# Design review: a two-helix minibinder against the protocatechuate 4,5-dioxygenase alpha chain

The target is the alpha chain of protocatechuate 4,5-dioxygenase from Actinomycetes, possibly one domain of it. The enzyme belongs to a bacterial pathway that breaks down aromatic compounds.

Target sequence: MTSTTPIVEGTYVYDIVQSKRGRPLNRLCLSLKESANRDQFVDDENAYCDRFGLDDDLKKAVLERDWVQMLDLGGSIFYIIKLAAIDKKSMQDLGGIFTGMTTEDFIAELRAGGRSFD

Starting binder, 66 residues: MSEEEKEELKELGEELVKELMEDLGGTEDPELDAAVLEWFAKREFGVIAEFISVRAKNGKYEVYIN

All structures and binding outcomes described here are computed predictions, not laboratory measurements.

The starting design lays two helices across a mostly helical, largely greasy surface of the target. On binder helix 1, Leu16, Leu20 and Leu24 face target residues Ile77, Phe78, Ile81, Ala84, Ala85 and Met91, while Glu19 and Asp23 form salt bridges with target Lys82. Near the start of that helix, Glu5, Glu8 and Leu12 reach target Tyr12 and Val13. On binder helix 2, Leu32, Val36, Leu37, Trp39 and Phe40 cover a patch built from target Met91, Leu94, Gly95, Phe98, Thr99, Phe106, Ile107 and Leu110. Charged and polar contacts ring this core: binder Asp29 with target Arg111, binder Glu38 with target Arg115, and binder Glu44 with target Ser76 and the backbone of target Ile77. This design is the first lead.

## 1. Leu20Ser + Leu37Ala

Both mutations shorten a leucine in the greasy core. Leu20, on helix 1, lies against target Ile81 and Met91; Leu37, on helix 2, also meets Met91.

Following Leu20Ser + Leu37Ala, the complex with the target is predicted to be far less stable, and the current lead stays. Ser20 keeps Met91 but loses Ile81, and Ala37 has only marginal contact with Met91. A new hydrogen bond from binder Asp33 to target Gln92 does not make up the difference. The likely reason is lost hydrophobic contact, though the two mutations cannot be separated.

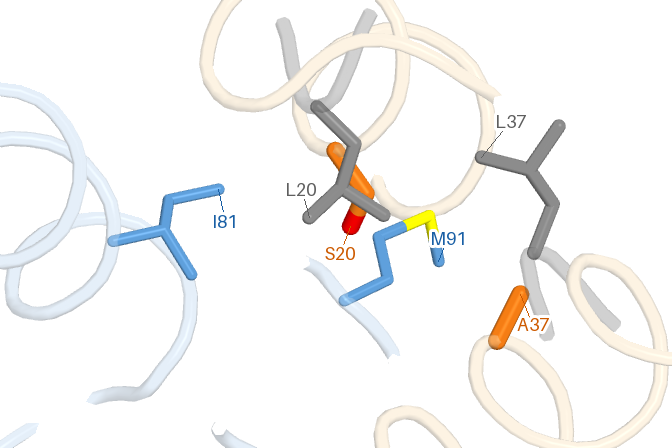
Leu20Ser + Leu37Ala beside target Ile81 and Met91, with the old side chains in gray, the new ones in orange and the target in blue. Each close-up shows one of several predicted models, with close polar atoms joined by dashes; some don't hold up in repeat predictions, and the text doesn't count them.

## 2. Glu5Asn + Glu8Ala

These positions sit near the start of helix 1. Both glutamates lie against target Tyr12, and the backbone of Glu5 also hydrogen-bonds to it.

Given Glu5Asn + Glu8Ala, the model would expect binding that is essentially unaltered, so the current lead stays. Neither new residue holds a steady contact with the target, and binder Glu44 also loses its hydrogen bonds to Ser76 and the Ile77 backbone. Binder Met21 gains contact with target Met91. These contacts at the rim probably contribute little to the predicted binding.

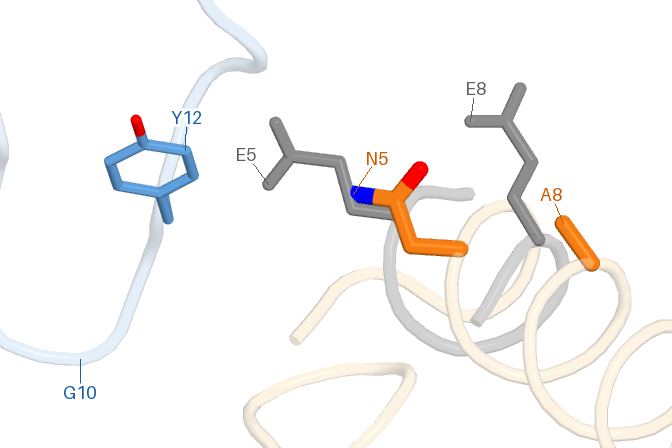
Glu5Asn + Glu8Ala near target Gly10 and Tyr12.

## 3. Asp23Glu + Trp39Met

Asp23, on helix 1, touches target Ile81 and forms a salt bridge with Lys82. Trp39, on helix 2, spreads over target Gly95, Phe98, Thr99 and Phe106.

Model output for Asp23Glu + Trp39Met: about unaltered predicted binding to the target. The current lead stays. Glu23 reproduces both of the old contacts, as expected from a side chain of the same charge. Met39 keeps Gly95 and Phe106 but gives up Phe98 and Thr99. Elsewhere, binder Arg43 gains a hydrogen bond to the backbone of target Phe98, which may offset part of that loss.

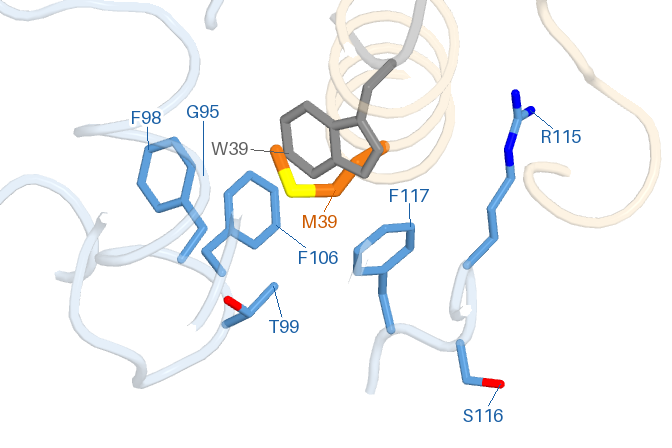
Trp39Met against target Gly95, Phe98, Thr99 and Phe106, with Arg115, Ser116 and Phe117 nearby.

## 4. Lys42Met + Glu44Asp

Both positions are late in helix 2. Lys42 has no steady target contact. Glu44 hydrogen-bonds to target Ser76 and the Ile77 backbone, and lies against Ile77 and Phe78.

Variant Lys42Met + Glu44Asp | predicted target affinity versus the current lead | similar. The lead is unchanged. Met42 still finds no steady partner, and Asp44 retains only its contact with Ile77. Aspartate is shorter than glutamate, which probably explains the lost reach. Small gains elsewhere, such as binder Met21 against target Met91, may compensate.

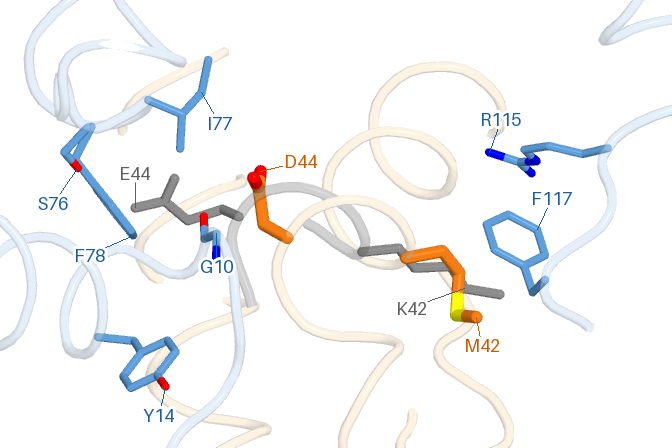
Lys42Met + Glu44Asp near target Ser76, Ile77 and Phe78, with Gly10, Tyr14, Arg115 and Phe117 also drawn.

## 5. Leu12Phe + Asp29Phe

Leu12, on helix 1, touches target Val13. Asp29, in the loop between the helices, forms a salt bridge with target Arg111.

The Leu12Phe + Asp29Phe candidate shows strongly reduced predicted binding to the target, and the current lead stays. The model does not settle on a trustworthy placement, so the new contacts cannot be read. Replacing Asp29 removes a negative charge that faces an arginine, a plausible contributor, but the larger side chain at position 12 could matter just as much.

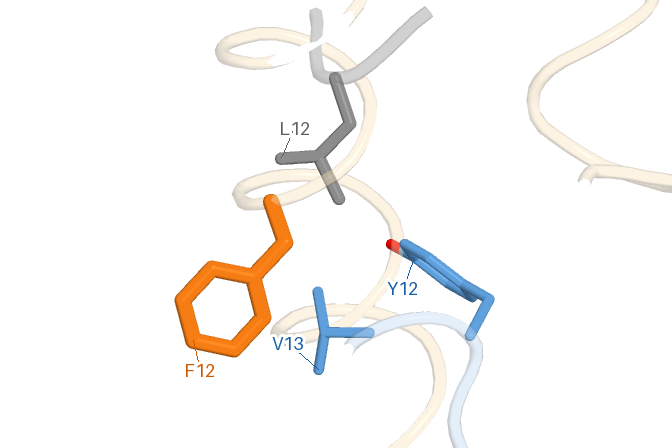
Leu12Phe laid onto the earlier design's pose, beside target Tyr12 and Val13.

## 6. Trp39Phe + Ala49Ser

Trp39 is the broad aromatic residue on helix 2 that covers target Gly95, Phe98, Thr99 and Phe106. Ala49, in the loop after that helix, has no steady target contact.

Following Trp39Phe + Ala49Ser, the complex with the target is predicted to be more stable, and this candidate becomes the current lead. Phe39 keeps Gly95, Thr99 and Phe106, exchanging Phe98 for Phe117. Binder Arg43 now reaches Phe98, including a hydrogen bond to its backbone, and binder Leu32 gains Leu110. Phenylalanine may suit this patch by staying aromatic in a smaller form. Ser49 makes no steady contact, but its share of the gain is untested.

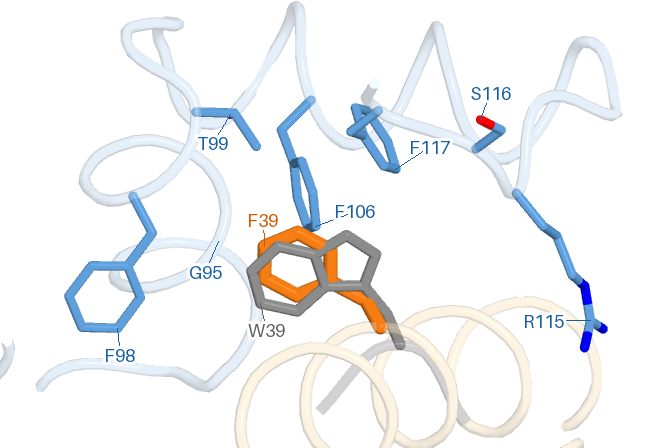
Trp39Phe against target Gly95, Phe98, Thr99, Phe106 and Phe117, with Arg115 and Ser116 nearby.

## 7. Phe39Tyr + Phe40Leu

The new Phe39 touches target Gly95, Thr99, Phe106 and Phe117. Its helix 2 neighbor Phe40 lies among target Ile77, Met91, Leu94 and Phe98.

Given Phe39Tyr + Phe40Leu, the model would expect binding that is roughly unaltered, and the current lead stays. Tyr39 meets Gly95, Phe98, Thr99 and Phe106, while Leu40 keeps only Met91 and Phe98. The pair probably holds up because position 39 remains aromatic and position 40 remains hydrophobic.

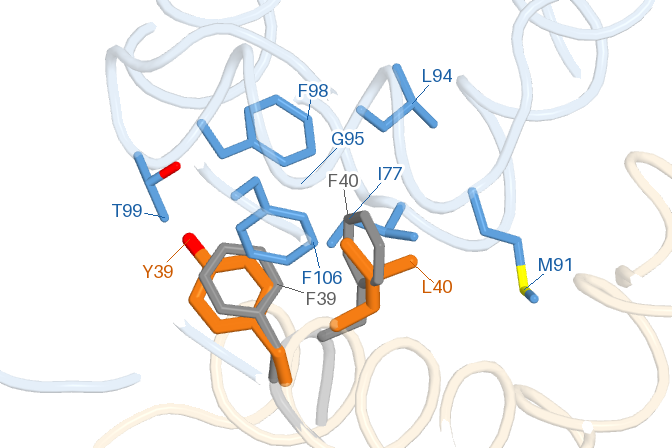
Phe39Tyr + Phe40Leu among target Ile77, Met91, Leu94, Gly95, Phe98, Thr99 and Phe106.

## 8. Glu31Phe + Phe40Trp

Glu31, at the start of helix 2, has no steady target contact. Phe40 fills the space between target Ile77, Met91, Leu94 and Phe98.

Model output for Glu31Phe + Phe40Trp: impaired predicted binding to the target. The current lead stays. Phe31 now touches target Phe117 and Asp118, and Trp40 adds Gly95 and a hydrogen bond to the Met91 backbone. Around them, Phe39 loses Phe117 and Arg43 loses its hydrogen bond to Phe98. The gained contacts do not explain the poorer result; tryptophan's extra bulk may disturb the neighboring contacts.

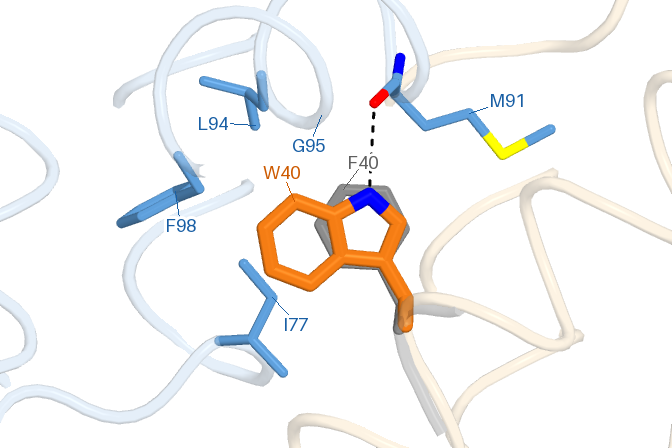
Phe40Trp among target Ile77, Met91, Leu94, Gly95 and Phe98.

## 9. Leu16Arg + Leu24Val

Both leucines belong to the greasy face of helix 1. Leu16 lies against target Phe78, and Leu24 against Ile81, Ala84, Ala85 and Met91.

Variant Leu16Arg + Leu24Val | predicted target affinity versus the current lead | lower. The lead is kept. The binder shifts on the target: Arg16 still meets Phe78, but Val24 makes only slight contact with Ile81 and Met91, and Glu19 loses its salt bridge with Lys82. Valine's shorter side chain probably leaves the site around position 24 less well filled, though Leu16Arg may share the blame.

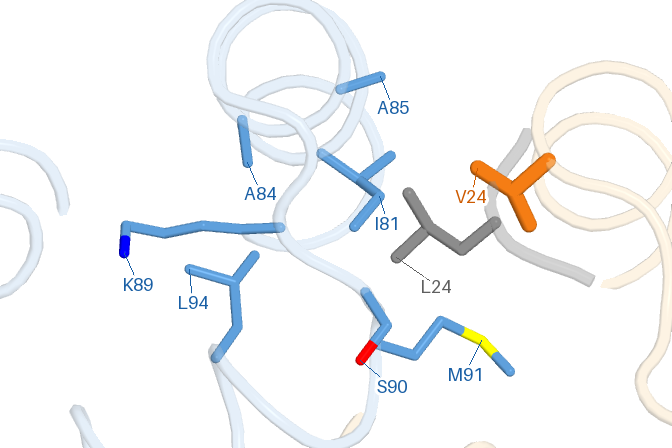
Leu24Val near target Ile81, Ala84, Ala85 and Met91, with Lys89, Ser90 and Leu94 also drawn.

## 10. Leu37Asn + Phe45Leu

Both positions are on helix 2. Leu37 lies against target Met91, and Phe45 against target Phe78.

The Leu37Asn + Phe45Leu candidate shows much reduced predicted binding to the target, so the current lead stays. No reliable placement emerges, leaving the new contacts unknown. A polar asparagine is a poor match for the hydrophobic side of Met91, which is one likely cause, but the loss of the aromatic ring at position 45 cannot be excluded.

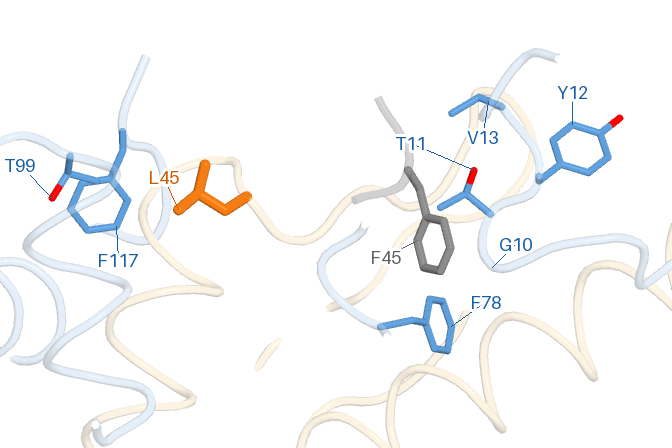
Phe45Leu laid onto the earlier design's pose, near target Tyr12, Phe78, Thr99 and Phe117, with Gly10, Thr11 and Val13 also drawn.

## 11. Glu8Leu + Phe40Leu

In the current lead, Glu8 on helix 1 no longer has a steady target contact. Phe40 on helix 2 still touches target Ile77, Met91, Leu94 and Phe98.

Following Glu8Leu + Phe40Leu, the complex with the target is predicted to be about equally stable, and the current lead stays. Leu8 finds no steady partner. Leu40 retains Met91 and Phe98, while binder Val36 trades target Leu110 for Gln92. Leucine is smaller than phenylalanine but still hydrophobic, which may be enough here.

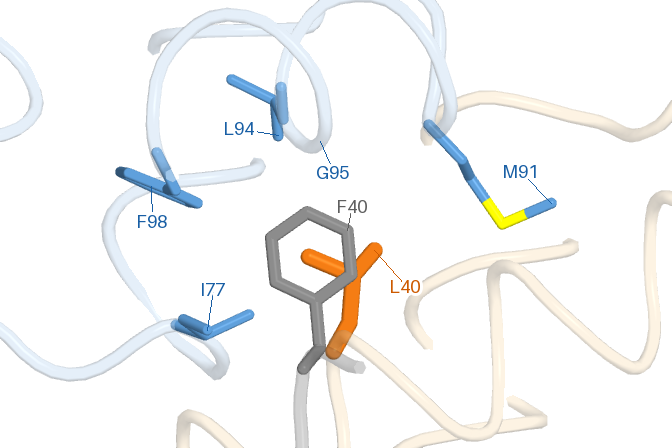
Phe40Leu among target Ile77, Met91, Leu94, Gly95 and Phe98.

## 12. Val36Thr + Ile48Ser

Val36, on helix 2, touches target Met91, Phe106 and Leu110. Ile48, in the loop that follows, rests on target Tyr12.

Given Val36Thr + Ile48Ser, the model would expect improved binding, and this candidate becomes the current lead, carrying Trp39Phe and Ala49Ser with it. Thr36 keeps Met91 and gains both contact and a hydrogen bond with Gln92, at the cost of Phe106 and Leu110. Ser48 has no steady contact. Nearby, Leu32 also reaches Gln92. The polar match between threonine and glutamine is a plausible source of the gain, but Ile48Ser is not tested apart from it.

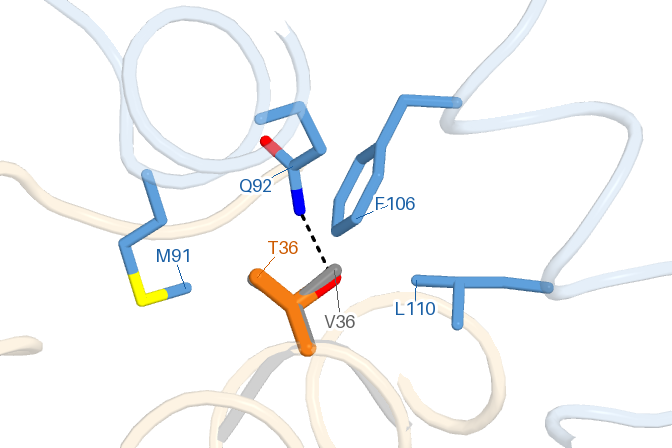
Val36Thr near target Met91, Gln92, Phe106 and Leu110.

## 13. Leu20Ile + Asp23Thr

Leu20 lies against target Ile81 and Met91. One turn along helix 1, Asp23 touches Ile81 and Lys82 and forms a salt bridge with the lysine.

Model output for Leu20Ile + Asp23Thr: largely unaltered predicted binding to the target. The current lead stays. Ile20 keeps both of the old contacts, and Thr23 replaces the salt bridge with a hydrogen bond to Lys82. The swap is probably tolerated because position 20 stays hydrophobic and position 23 stays polar.

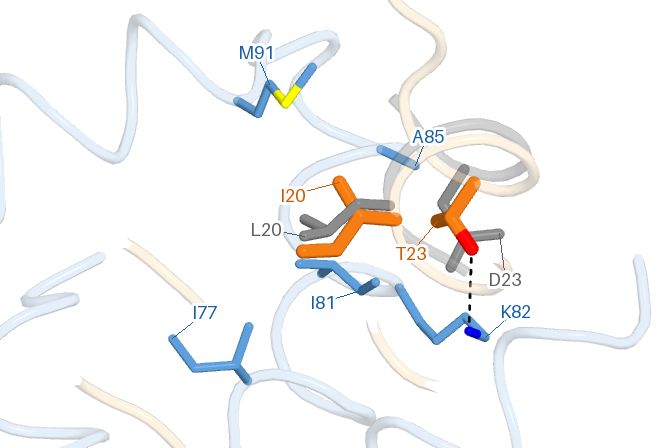
Leu20Ile + Asp23Thr near target Ile77, Ile81, Lys82, Ala85 and Met91.

## 14. Asp33Asn + Arg43Lys

Asp33, early in helix 2, touches target Met91 and hydrogen-bonds to Gln92. Arg43, further along, makes only light contact with target Ile77, Phe98, Thr99 and Phe117.

Variant Asp33Asn + Arg43Lys | predicted target affinity versus the current lead | similar. The lead is unchanged. Asn33 has only faint contact with Met91 and Gln92, without the hydrogen bond. Lys43, which keeps the positive charge, settles against Leu71, Ile77 and Phe98. That firmer contact may balance the loss at position 33.

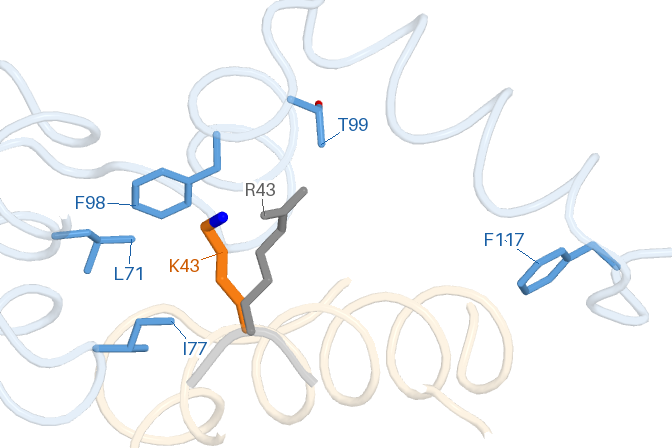
Arg43Lys near target Leu71, Ile77, Phe98, Thr99 and Phe117.

## 15. Leu12His + Leu16His

Leu12 makes light contact with target Tyr12, Val13 and Phe78. Leu16, one turn later on helix 1, lies against Phe78.

The Leu12His + Leu16His candidate shows reduced predicted binding to the target, and the current lead stays. His12 now touches Tyr12 and hydrogen-bonds to it, and His16 keeps Phe78. On helix 2, however, Glu44 loses its contact with Ile77 and Phe45 loses Phe78. Histidine is more polar than leucine, so it probably suits this greasy face less well.

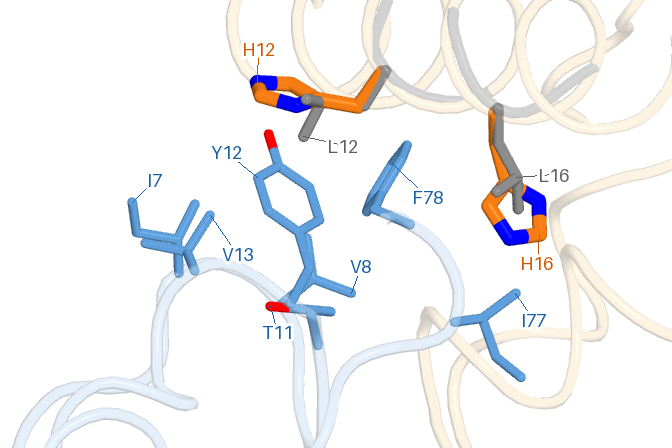
Leu12His + Leu16His near target Tyr12, Val13, Ile77 and Phe78, with Ile7, Val8 and Thr11 also drawn.

## 16. Leu24Thr + Phe39Ile

Leu24, on helix 1, touches target Ile81, Ala84, Ala85 and Met91. Phe39, on helix 2, covers target Gly95, Thr99, Phe106 and Phe117.

Following Leu24Thr + Phe39Ile, the complex with the target is predicted to be far less stable, and the current lead stays. Thr24 gives up both alanines, while Ile39 abandons all its previous partners for Leu110. The likely reason is poorer filling of two parts of the greasy interface at once; how much each contributes is unknown.

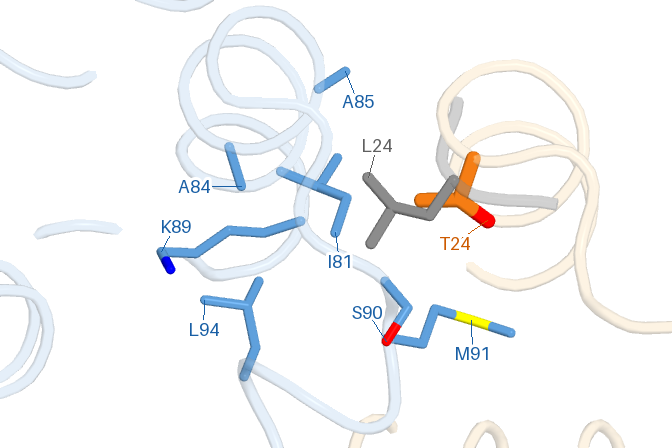
Leu24Thr near target Ile81, Ala84, Ala85 and Met91, with Lys89, Ser90 and Leu94 also drawn.

## 17. Leu24Met + Thr27Arg

Leu24 again starts from target Ile81, Ala84, Ala85 and Met91. Thr27, in the loop between the helices, has only slight contact with target Gln92.

Given Leu24Met + Thr27Arg, the model would expect binding that is diminished, so the current lead stays. Met24 loses Ala85 but reaches Lys89, Ser90 and Leu94, while Arg27 lies on Gln92 and forms a salt bridge with Asp93. Binder Leu32 loses Gln92. On balance the visible contacts do not explain the decline.

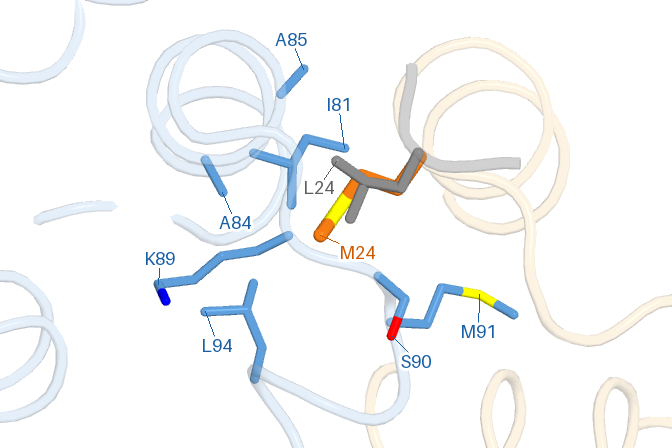
Leu24Met near target Ile81, Ala84, Ala85, Lys89, Ser90, Met91 and Leu94.

## 18. Asp33Phe + Arg43Pro

Asp33 touches target Met91 and hydrogen-bonds to Gln92. Arg43, within the later part of helix 2, has light contact with Ile77, Phe98, Thr99 and Phe117.

Model output for Asp33Phe + Arg43Pro: strongly impaired predicted binding to the target. The current lead stays. The binder adopts a different placement, in which Phe33 touches Met91 but not Gln92 and Pro43 has no steady contact. Proline commonly disrupts helices, so it is a likely contributor, although Asp33Phe is not tested alone.

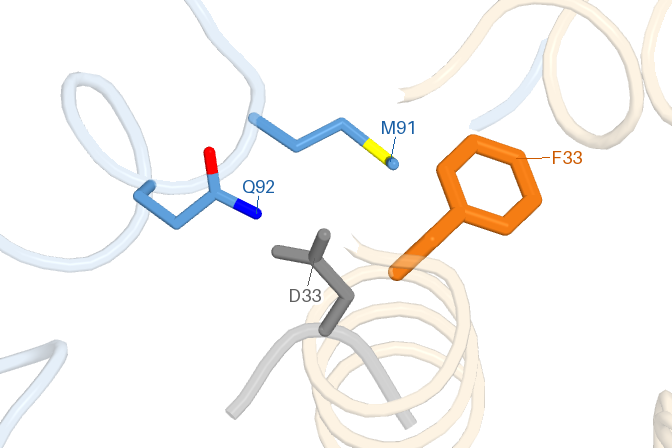
Asp33Phe near target Met91 and Gln92.

## 19. Leu20Met + Leu32Ile

Leu20, on helix 1, lies against target Ile81 and Met91. Leu32, at the start of helix 2, touches target Gln92, Ile107 and Leu110.

Variant Leu20Met + Leu32Ile | predicted target affinity versus the current lead | similar. The lead is unchanged. Met20 adds Ile77 to its old partners, and Ile32 adds Arg111. Both positions stay hydrophobic, which probably explains why the predicted result holds.

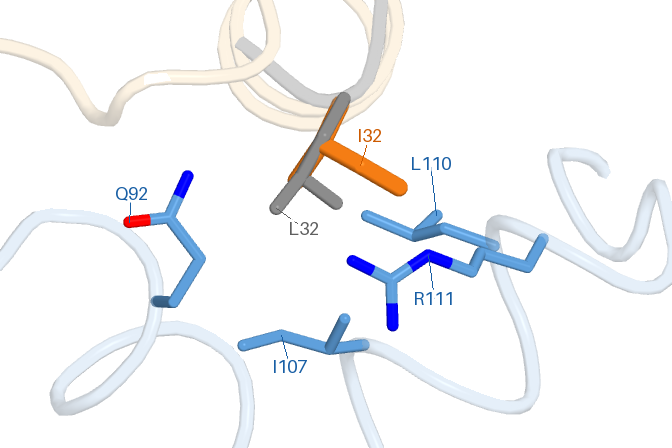
Leu32Ile near target Gln92, Ile107, Leu110 and Arg111.

## The final design

The best design overall is the lead set by Val36Thr + Ile48Ser, which also carries Trp39Phe + Ala49Ser. It is predicted to bind far better than the starting design, and its modelled interface is confident.

Final binder sequence: MSEEEKEELKELGEELVKELMEDLGGTEDPELDAATLEFFAKREFGVSSEFISVRAKNGKYEVYIN

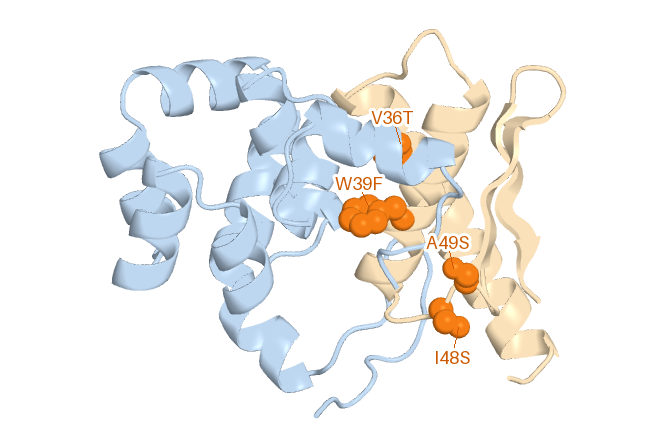
The whole final complex, with the target in pale blue, the binder in pale orange and the side chains that differ from the start shown as orange spheres.

## What this target wants from a binder

The predictions favor a greasy core on both helices. On helix 1, position 20 accepts leucine, isoleucine or methionine, facing target Ile81 and Met91; serine appears only in a much weaker pair. Position 24 favors leucine, since the pairs containing valine, threonine or methionine all fare worse. Positions 12 and 16 also seem best left as leucine, though every test there changes two residues.

On helix 2, position 39 favors an aromatic residue against target Gly95, Thr99 and Phe106. Phenylalanine arrives with a gain and tyrosine holds level with it. Methionine only matches the original tryptophan, and isoleucine belongs to a far weaker pair. Position 40 takes phenylalanine or leucine, while tryptophan accompanies a loss. Position 37 favors leucine beside Met91, with alanine and asparagine both found in much weaker pairs. Position 32 accepts leucine or isoleucine.

Polar groups help where the target offers a partner. Thr36 facing Gln92 comes with a predicted gain, shared with Ile48Ser. Position 23 should stay able to pair with Lys82, through aspartate, glutamate or threonine. Keeping Asp29 opposite Arg111 is sensible, though its only test is confounded.

The predictions advise against proline at position 43 and against polar or undersized residues in the core. Changes at positions 5, 8, 42 and 44 look tolerated, which makes them better places for adjustment than the core. Extra contacts alone are a poor guide: some candidates gain them and are still predicted to bind less well.